Researcher: The target is a DUF2147 domain-containing protein from Actinomadura.

Target sequence: MTILLIPACSNGSAPITGKWRRGQHGETVEFRSDGTVALQDEYAGCTGDYKEEKKKRTYRINLDCGVSRASVTGVVSSDGKRLTVTSIEGKKGEYTRLSG

Starting binder: MLDELKRYFRRKEEVNDNVEFTEISDSSFSVTNKDTGESAYIELIDDNRLIVRYTDSKGRTYTYTFTREQLRDRPFFRRFIQFLLYLLKIFLFL

Here is the predicted structure of the unmutated complex.
């Protein structure tokens, strides 16, 4: 039986949780404490999940965008303000934490 | 509707190095995936129709036609945007 209280390791305390934006007008992504993620721009969106990897501040992110799926690696900067996402093909995206 | 599409793809060009937006006229524009060479030419013809001429990486062209009524339906318009992203291989996340 899993004791739901033991970890206190809710994703709410994880460096990646919260909202992030790519550039000034790019998509936003929200990592929720329940392990889910939502990525959205004005018209299109993806949903998925994320899991912390053994490396600090490193996460595996899996997204379902309808006609396509993506699995990427996210690394949160040491100051917690930047998120770098790298695809399996090596393409990178940079996100900045949204305040609020 | 056409201005909304132009604005969307201009913003996509801003954040995605592979996306090239080209305004051609008040009623037309194109979007190119610079990585694959795929492109879409989009033109509003007479107040009722919008055409998409997609050119794949091998230069083959495909033409799709949509009506104003279809594109005024917001769920349909969202799927239309997603369709364009799919054709051009422009993924939301990368």
């Amino acid at each position: 039986m899993t004791i739901l209280l033991i970890p206190a390791c809710s994703n709410g305390s994880a460096p990646i949780t919260g909202k992030w934006r790519r550039g000034q007008h790019g998509e936003t992504v929200e990592f929720r404490s329940d392990g889910t993620v939502a990525l959205q721009d004005e018209y299109a969106g993806c949903t998925g999940d994320y899991k912390e990897e053994k490396k600090k501040r490193t996460y595996r992110i899996n997204l379902d965008c309808g006609v396509s799926r993506a699995s990427v690696t996210g690394v949160v900067s040491s100051d917690g303000k930047r998120l770098t996402v790298t695809s399996i093909e090596g393409k990178k995206g940079e996100y900045t934490r949204l305040s609020g | 509707m056409l201005d909304e599409l132009k604005r969307y793809f201009r913003r996509k060009e801003e954040v995605n190095d592979n996306v090239e937006f080209t305004e051609i006229s008040d009623s037309s524009f194109s979007v190119t995936n610079k990585d694959t060479g795929e492109s879409a030419y989009i033109e509003l013809i007479d107040d009722n129709r919008l055409i998409v001429r997609y050119t794949d990486s091998k230069g083959r062209t495909y033409t799709y036609t949509f009506t104003r009524e279809q594109l005024r339906d917001r769920p349909f318009f969202r799927r239309f945007i997603q369709f364009l992203l799919y054709l051009l291989k422009i993924f939301l996340f990368l």

Modeller: All structures and outcomes here are computed, and none has been confirmed by experiment.

Researcher: What does E4M/Y8V do in the first round?

Modeller: The pair is predicted to bind much worse. In the binder's first helix, Glu4 hydrogen-bonds to target Tyr43, while Tyr8 hydrogen-bonds to target Asp41 and packs against both. Neither new side chain can replace those bonds, and no reliable pose emerges. Either edit could be responsible.

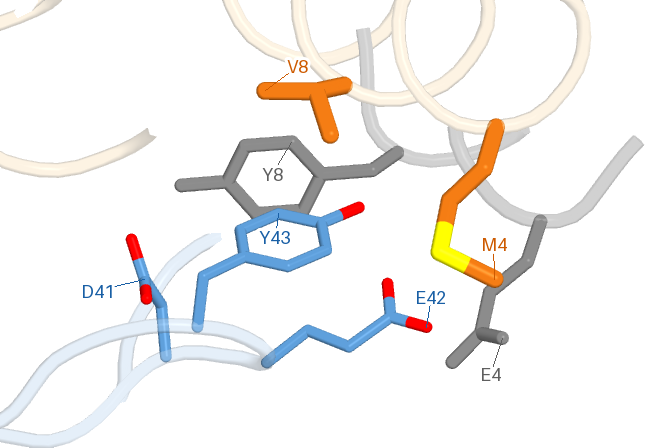
E4M/Y8V beside Asp41, Glu42 and Tyr43, with old side chains gray, new ones orange and target residues blue. Dashes in these pictures mark polar contacts in a single prediction; the text counts only contacts that most of the models share.

Researcher: What about D35M, in a binder loop?

Modeller: It is predicted to bind about as well. Asp35 only grazes target Lys91, and methionine finds no lasting partner, so there seems little to lose. The starting design remains the reference.

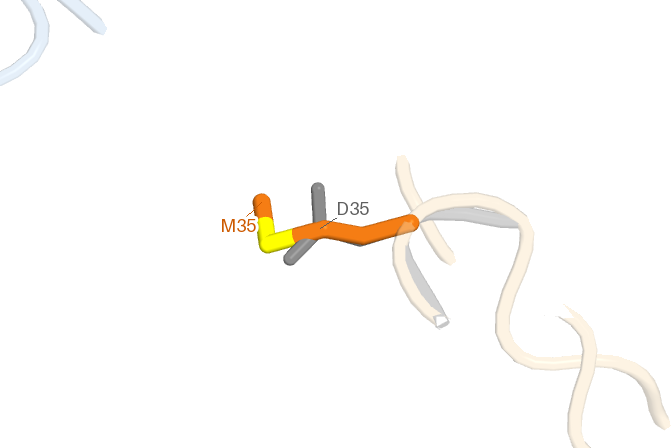
D35M, with the old binder laid onto the new pose and no target residue close enough to draw.

Researcher: And Y8M/R78G?

Modeller: Expect a much weaker binder. Tyr8 goes again, along with Arg78 in the binder's third helix, which hydrogen-bonds to the backbone of target Glu42 and Tyr43. The pose becomes uncertain. Glycine may also loosen the helix, but the effects cannot be separated.

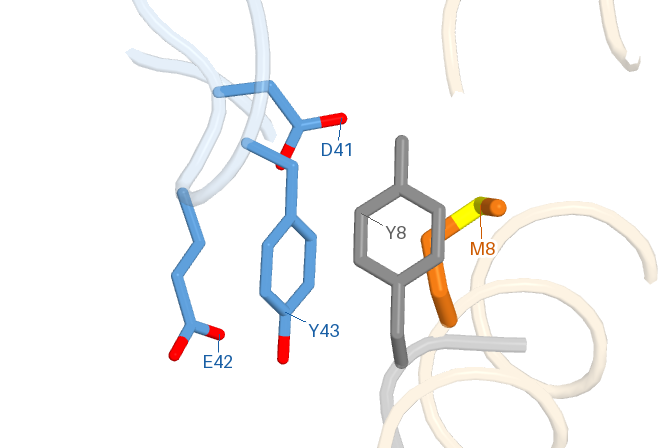
Y8M near target Asp41, Glu42 and Tyr43.

Researcher: How does R11N/F93M fare?

Modeller: It is predicted to bind better and becomes the reference. Binder Asn11 still rests on target His25 but loses the salt bridge to Glu42, which binder Arg7 takes up. In the binder's tail, Met93 keeps phenylalanine's contacts with target Leu39, Leu63, Val72, Val85 and Tyr95, adding Val29 and a backbone hydrogen bond to Glu27. Binder Lys12 also gains a salt bridge to Glu27. A flexible side chain may suit this hydrophobic pocket, though neither edit is tested alone.

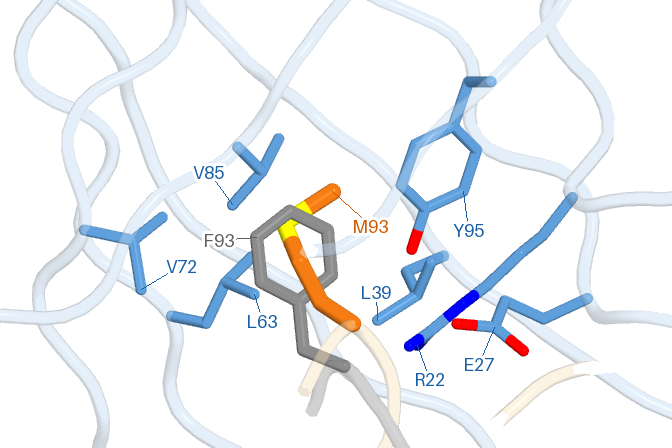
F93M among target Arg22, Glu27, Leu39, Leu63, Val72, Val85 and Tyr95.

Researcher: What happens with Y8F?

Modeller: The result is expected to be a much weaker binder. Phenylalanine still packs on target Tyr43, but without the hydroxyl it loses Asp41. Binder Val15 also leaves target Gly26, and new tail contacts do not compensate. This suggests that the hydrogen bond to Asp41 is a key anchor.

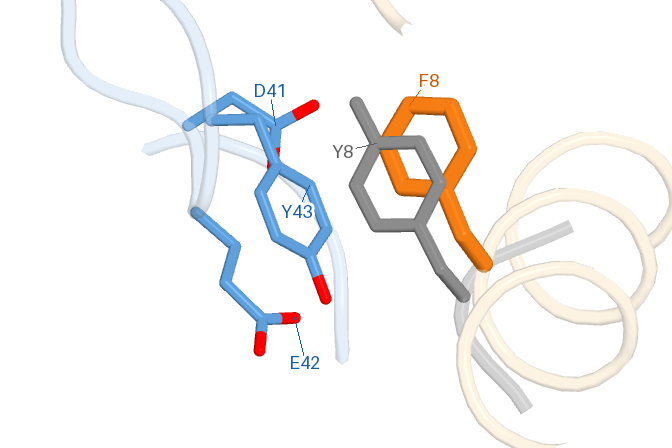
Y8F beside target Asp41, Glu42 and Tyr43.

Researcher: And F77I, in the third helix?

Modeller: It is predicted to bind worse. Both side chains pack on target Tyr43, so the contacts alone don't explain it. A flat aromatic ring may meet the tyrosine better than a branched chain does.

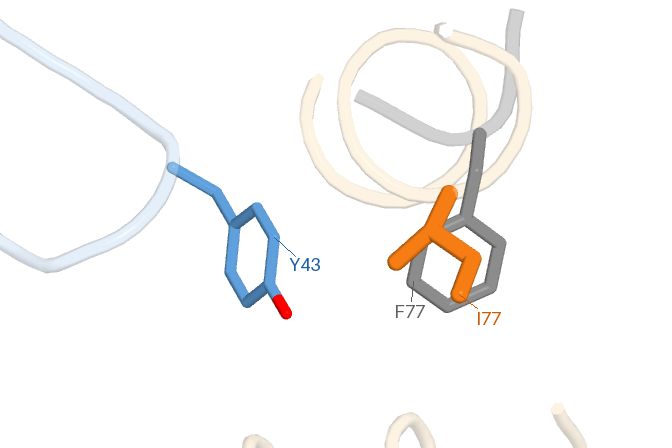
F77I against target Tyr43.

Researcher: What does R78K change?

Modeller: Predicted binding is about the same, and the reference stays. Lysine keeps the packing on target Tyr43 but drops the hydrogen bond to the Glu42 backbone, which therefore looks dispensable.

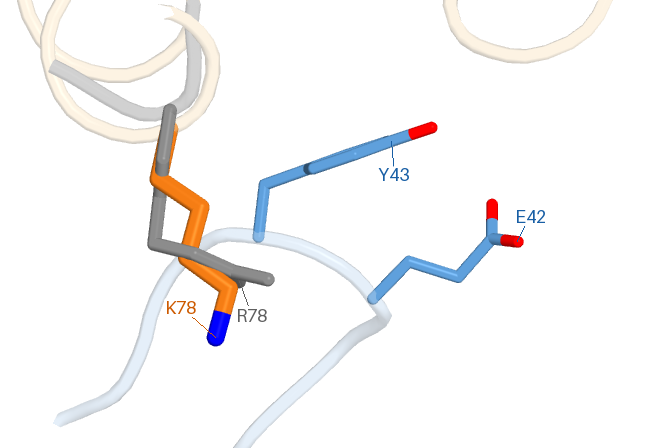
R78K near target Glu42 and Tyr43.

Researcher: How about M93Y?

Modeller: This should be a weaker binder, by the prediction. Tyrosine keeps target Leu63 and Val72 and reaches Ala70, but loses Val29, Leu39, Val85 and Tyr95. Its backbone bond moves from Glu27 to Arg22, and binder Lys12 loses Glu27 too. The rigid, polar-tipped ring probably sits poorly in the pocket.

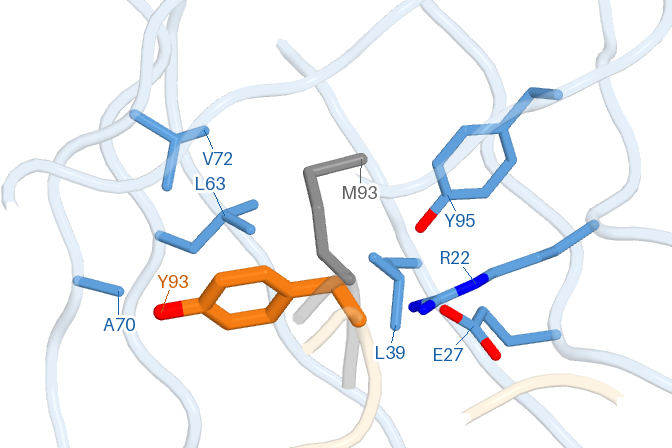
M93Y with target Arg22, Glu27, Leu39, Leu63, Ala70, Val72 and Tyr95.

Researcher: And Y8E?

Modeller: It is predicted to bind far worse, with no dependable pose. Glutamate removes both the ring and the hydrogen-bond donor, and its negative charge is likely repelled by target Asp41.

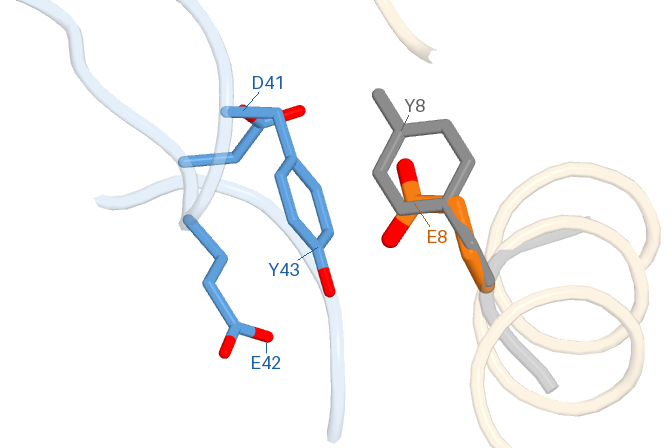
Y8E near target Asp41, Glu42 and Tyr43.

Researcher: What comes of F77L?

Modeller: A weaker binder is expected. Leucine still touches target Tyr43, while binder Leu94 loses target Lys91. As with isoleucine, hydrophobicity alone seems not to replace the ring.

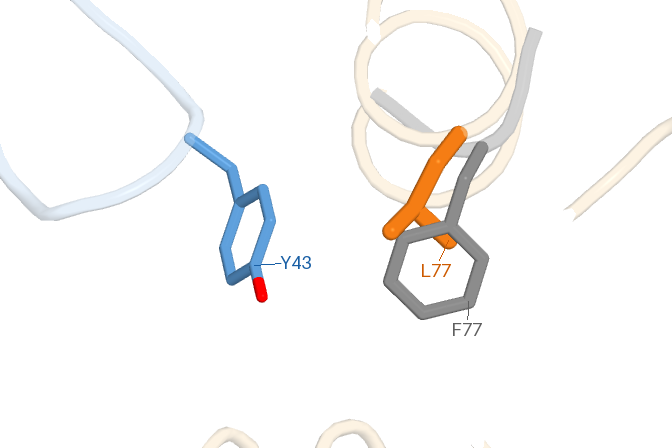
F77L against target Tyr43.

Researcher: What about E14D/L92V?

Modeller: Together they are predicted to bind worse. The shorter Asp14 loses the binder's hydrogen bond to target His25. In the tail, Val92 keeps target Leu39 and Cys46 and touches Glu27, but misses Ala44 and Gly45. Neighbouring Met93 loses its backbone bond and part of its pocket. Either shortening could be costly.

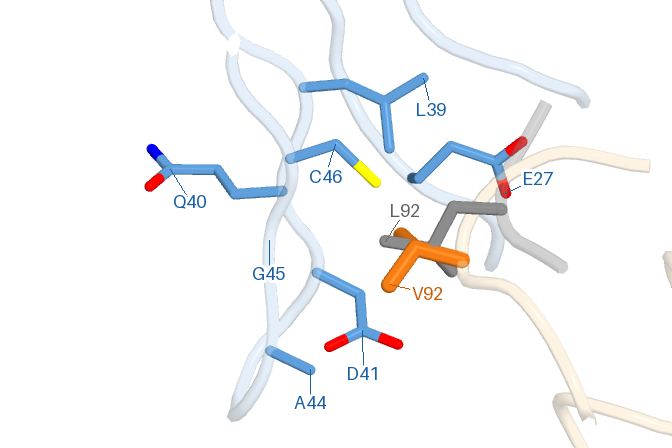
L92V beside target Glu27, Leu39 to Asp41, and Ala44 to Cys46.

Researcher: And R7A?

Modeller: That is expected to give a weaker binder. Alanine makes no lasting target contact, and the salt bridge to Glu42 disappears. With Arg11 already gone from the binder, this acidic residue probably lacks a positive partner.

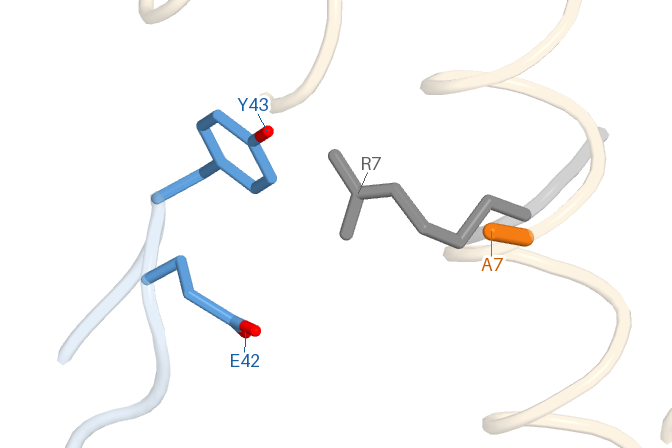
R7A near target Glu42 and Tyr43.

Researcher: How does F77M do?

Modeller: It is predicted to bind worse. Methionine keeps contact with target Tyr43, and binder Arg74 gains a hydrogen bond to that residue, while binder Leu94 loses target Lys91. Branched and flexible replacements both fall short, which points to a preference for an aromatic ring.

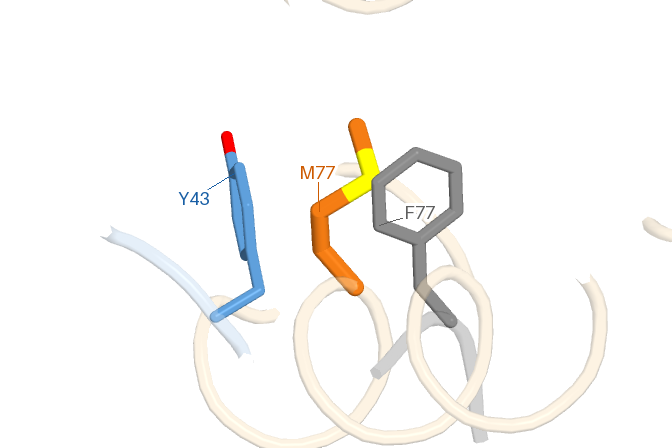
F77M against target Tyr43.

Researcher: What does I81V do, a helical turn along?

Modeller: It is expected to be a stronger binder and is the new reference. Valine packs on target Tyr43 just as isoleucine does, so the contacts offer no explanation. The smaller side chain may let the tyrosine settle more comfortably.

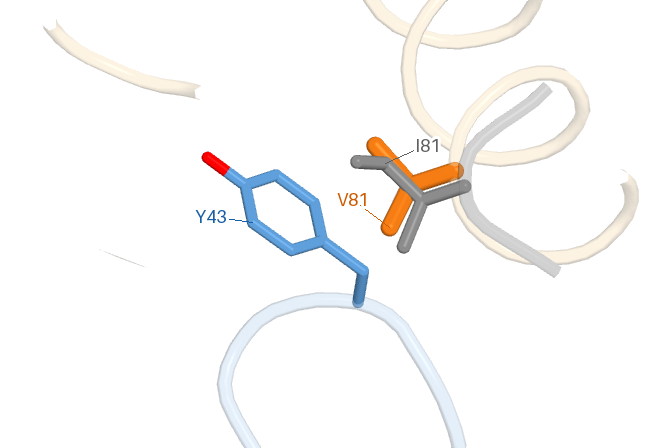
I81V against target Tyr43.

Researcher: And E14G/F91N?

Modeller: The combination is predicted to bind worse. Gly14 loses the binder's hydrogen bond to target His25 and may destabilize the first helix. Asn91 merely brushes target Ser68, where phenylalanine packs against it. Which loss matters more is unresolved.

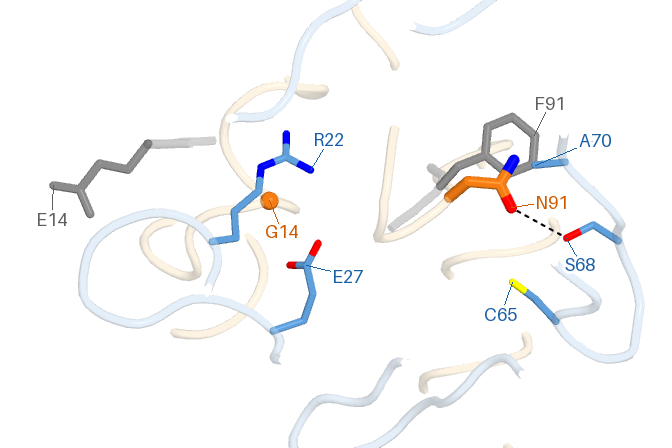
E14G/F91N with target Arg22, Glu27, Cys65, Ser68 and Ala70, the old binder laid onto the new pose.

Researcher: What about L94Q, at the binder's C-terminus?

Modeller: It is predicted to bind better, so it carries forward into the reference. Leu94 makes only glancing contact with target Arg22, Val72 and Ser87. Glutamine packs on target Ala70, and binder Asn18 gains a hydrogen bond to target Lys91. A polar residue may suit a spot where leucine is poorly buried.

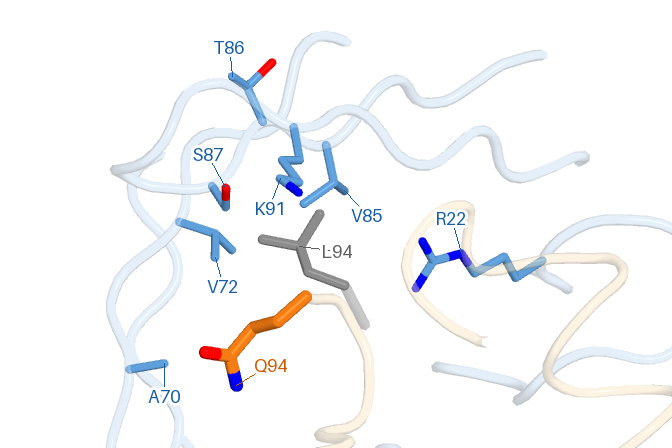
L94Q among target Arg22, Ala70, Val72, Val85 to Ser87, and Lys91.

Researcher: And V81M?

Modeller: This is expected to be a weaker binder. The contact with target Tyr43 persists, so the cause is uncertain. Valine outdoing both isoleucine and methionine suggests that space here is tight.

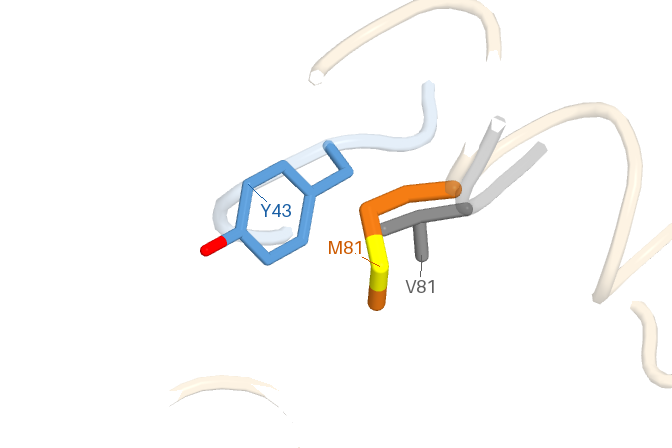
V81M against target Tyr43.

Researcher: How does L92I fare?

Modeller: It is predicted to bind much worse. Isoleucine keeps target Glu27, Leu39, Ala44 and Cys46 but loses Gln40 and Gly45, and binder Lys12 loses its salt bridge to Glu27. Like valine, isoleucine branches next to the backbone, which may keep it from lying against this surface as leucine does.

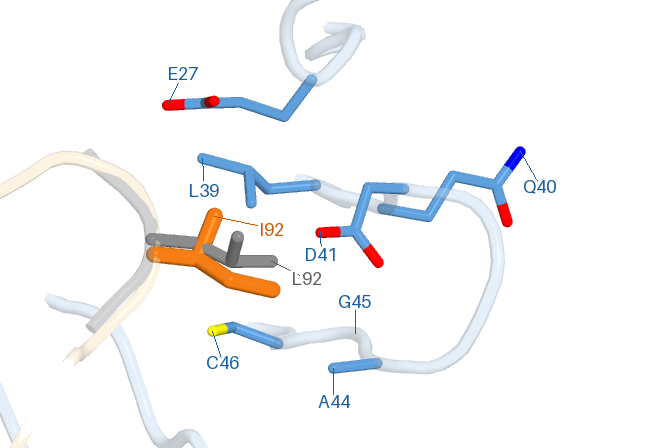
L92I beside target Glu27, Leu39 to Asp41, and Ala44 to Cys46.

Researcher: And R74I/R78E?

Modeller: It is predicted to bind about equally well, leaving the reference unchanged. Binder position 74 goes from a faint touch on target Tyr43 to no stable contact. Glu78 still packs on Tyr43 but loses the bonds to the target backbone. Tolerance of both lysine and glutamate suggests that charge matters little at 78.

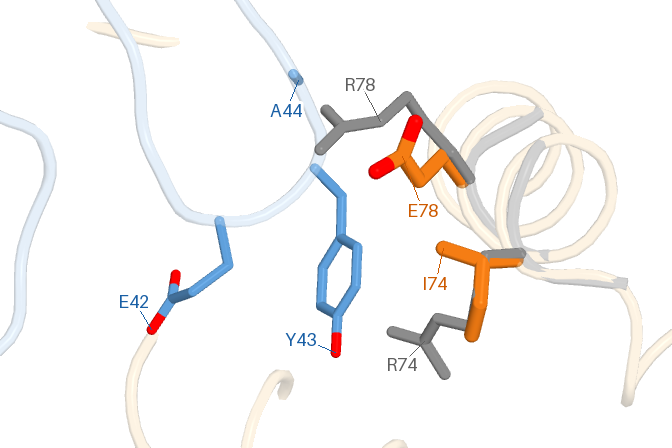
R74I/R78E near target Glu42, Tyr43 and Ala44.

Researcher: Which design is best overall?

Modeller: The one carrying R11N/I81V/F93M/L94Q, which is predicted to bind much better than the start, with a confidently modelled interface.

Final binder: MLDELKRYFRNKEEVNDNVEFTEISDSSFSVTNKDTGESAYIELIDDNRLIVRYTDSKGRTYTYTFTREQLRDRPFFRRFVQFLLYLLKIFLMQ

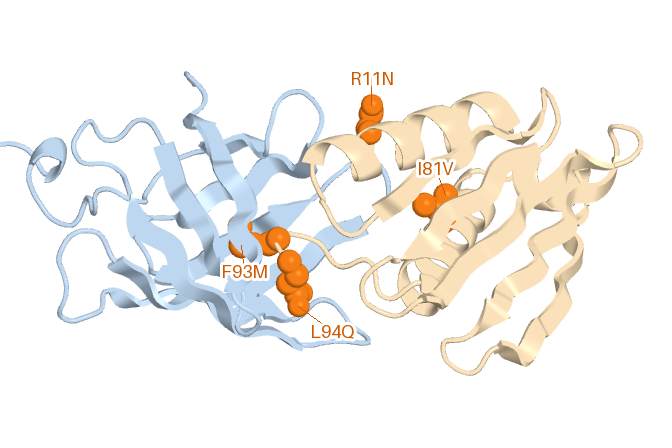
The final complex, with the target pale blue, the binder pale orange and side chains that differ from the start as orange spheres.

Researcher: What does this target want from a binder?

Modeller: The predictions favor gripping two regions. At the target's loop from Asp41 to Tyr43, they favor binder Tyr8 with its hydroxyl on Asp41, a positive Arg7 facing Glu42, and aromatic Phe77 and compact Val81 against Tyr43. Binder Glu4, Lys12 and Glu14 add polar contacts nearby, though none is tested alone.

On the target's strands, they favor binder Leu92 across Leu39, Gly45 and Cys46, followed by a hydrophobic residue, methionine in the best design, in the pocket around Leu63, Val72 and Val85. Polar Gln94 completes the tail. Binder positions 35, 74 and 78 appear tolerant of change.

The predictions argue against replacing Tyr8, removing the charge at 7 or the ring at 77, lengthening 81, placing a beta-branched residue at 92, or putting tyrosine at 93.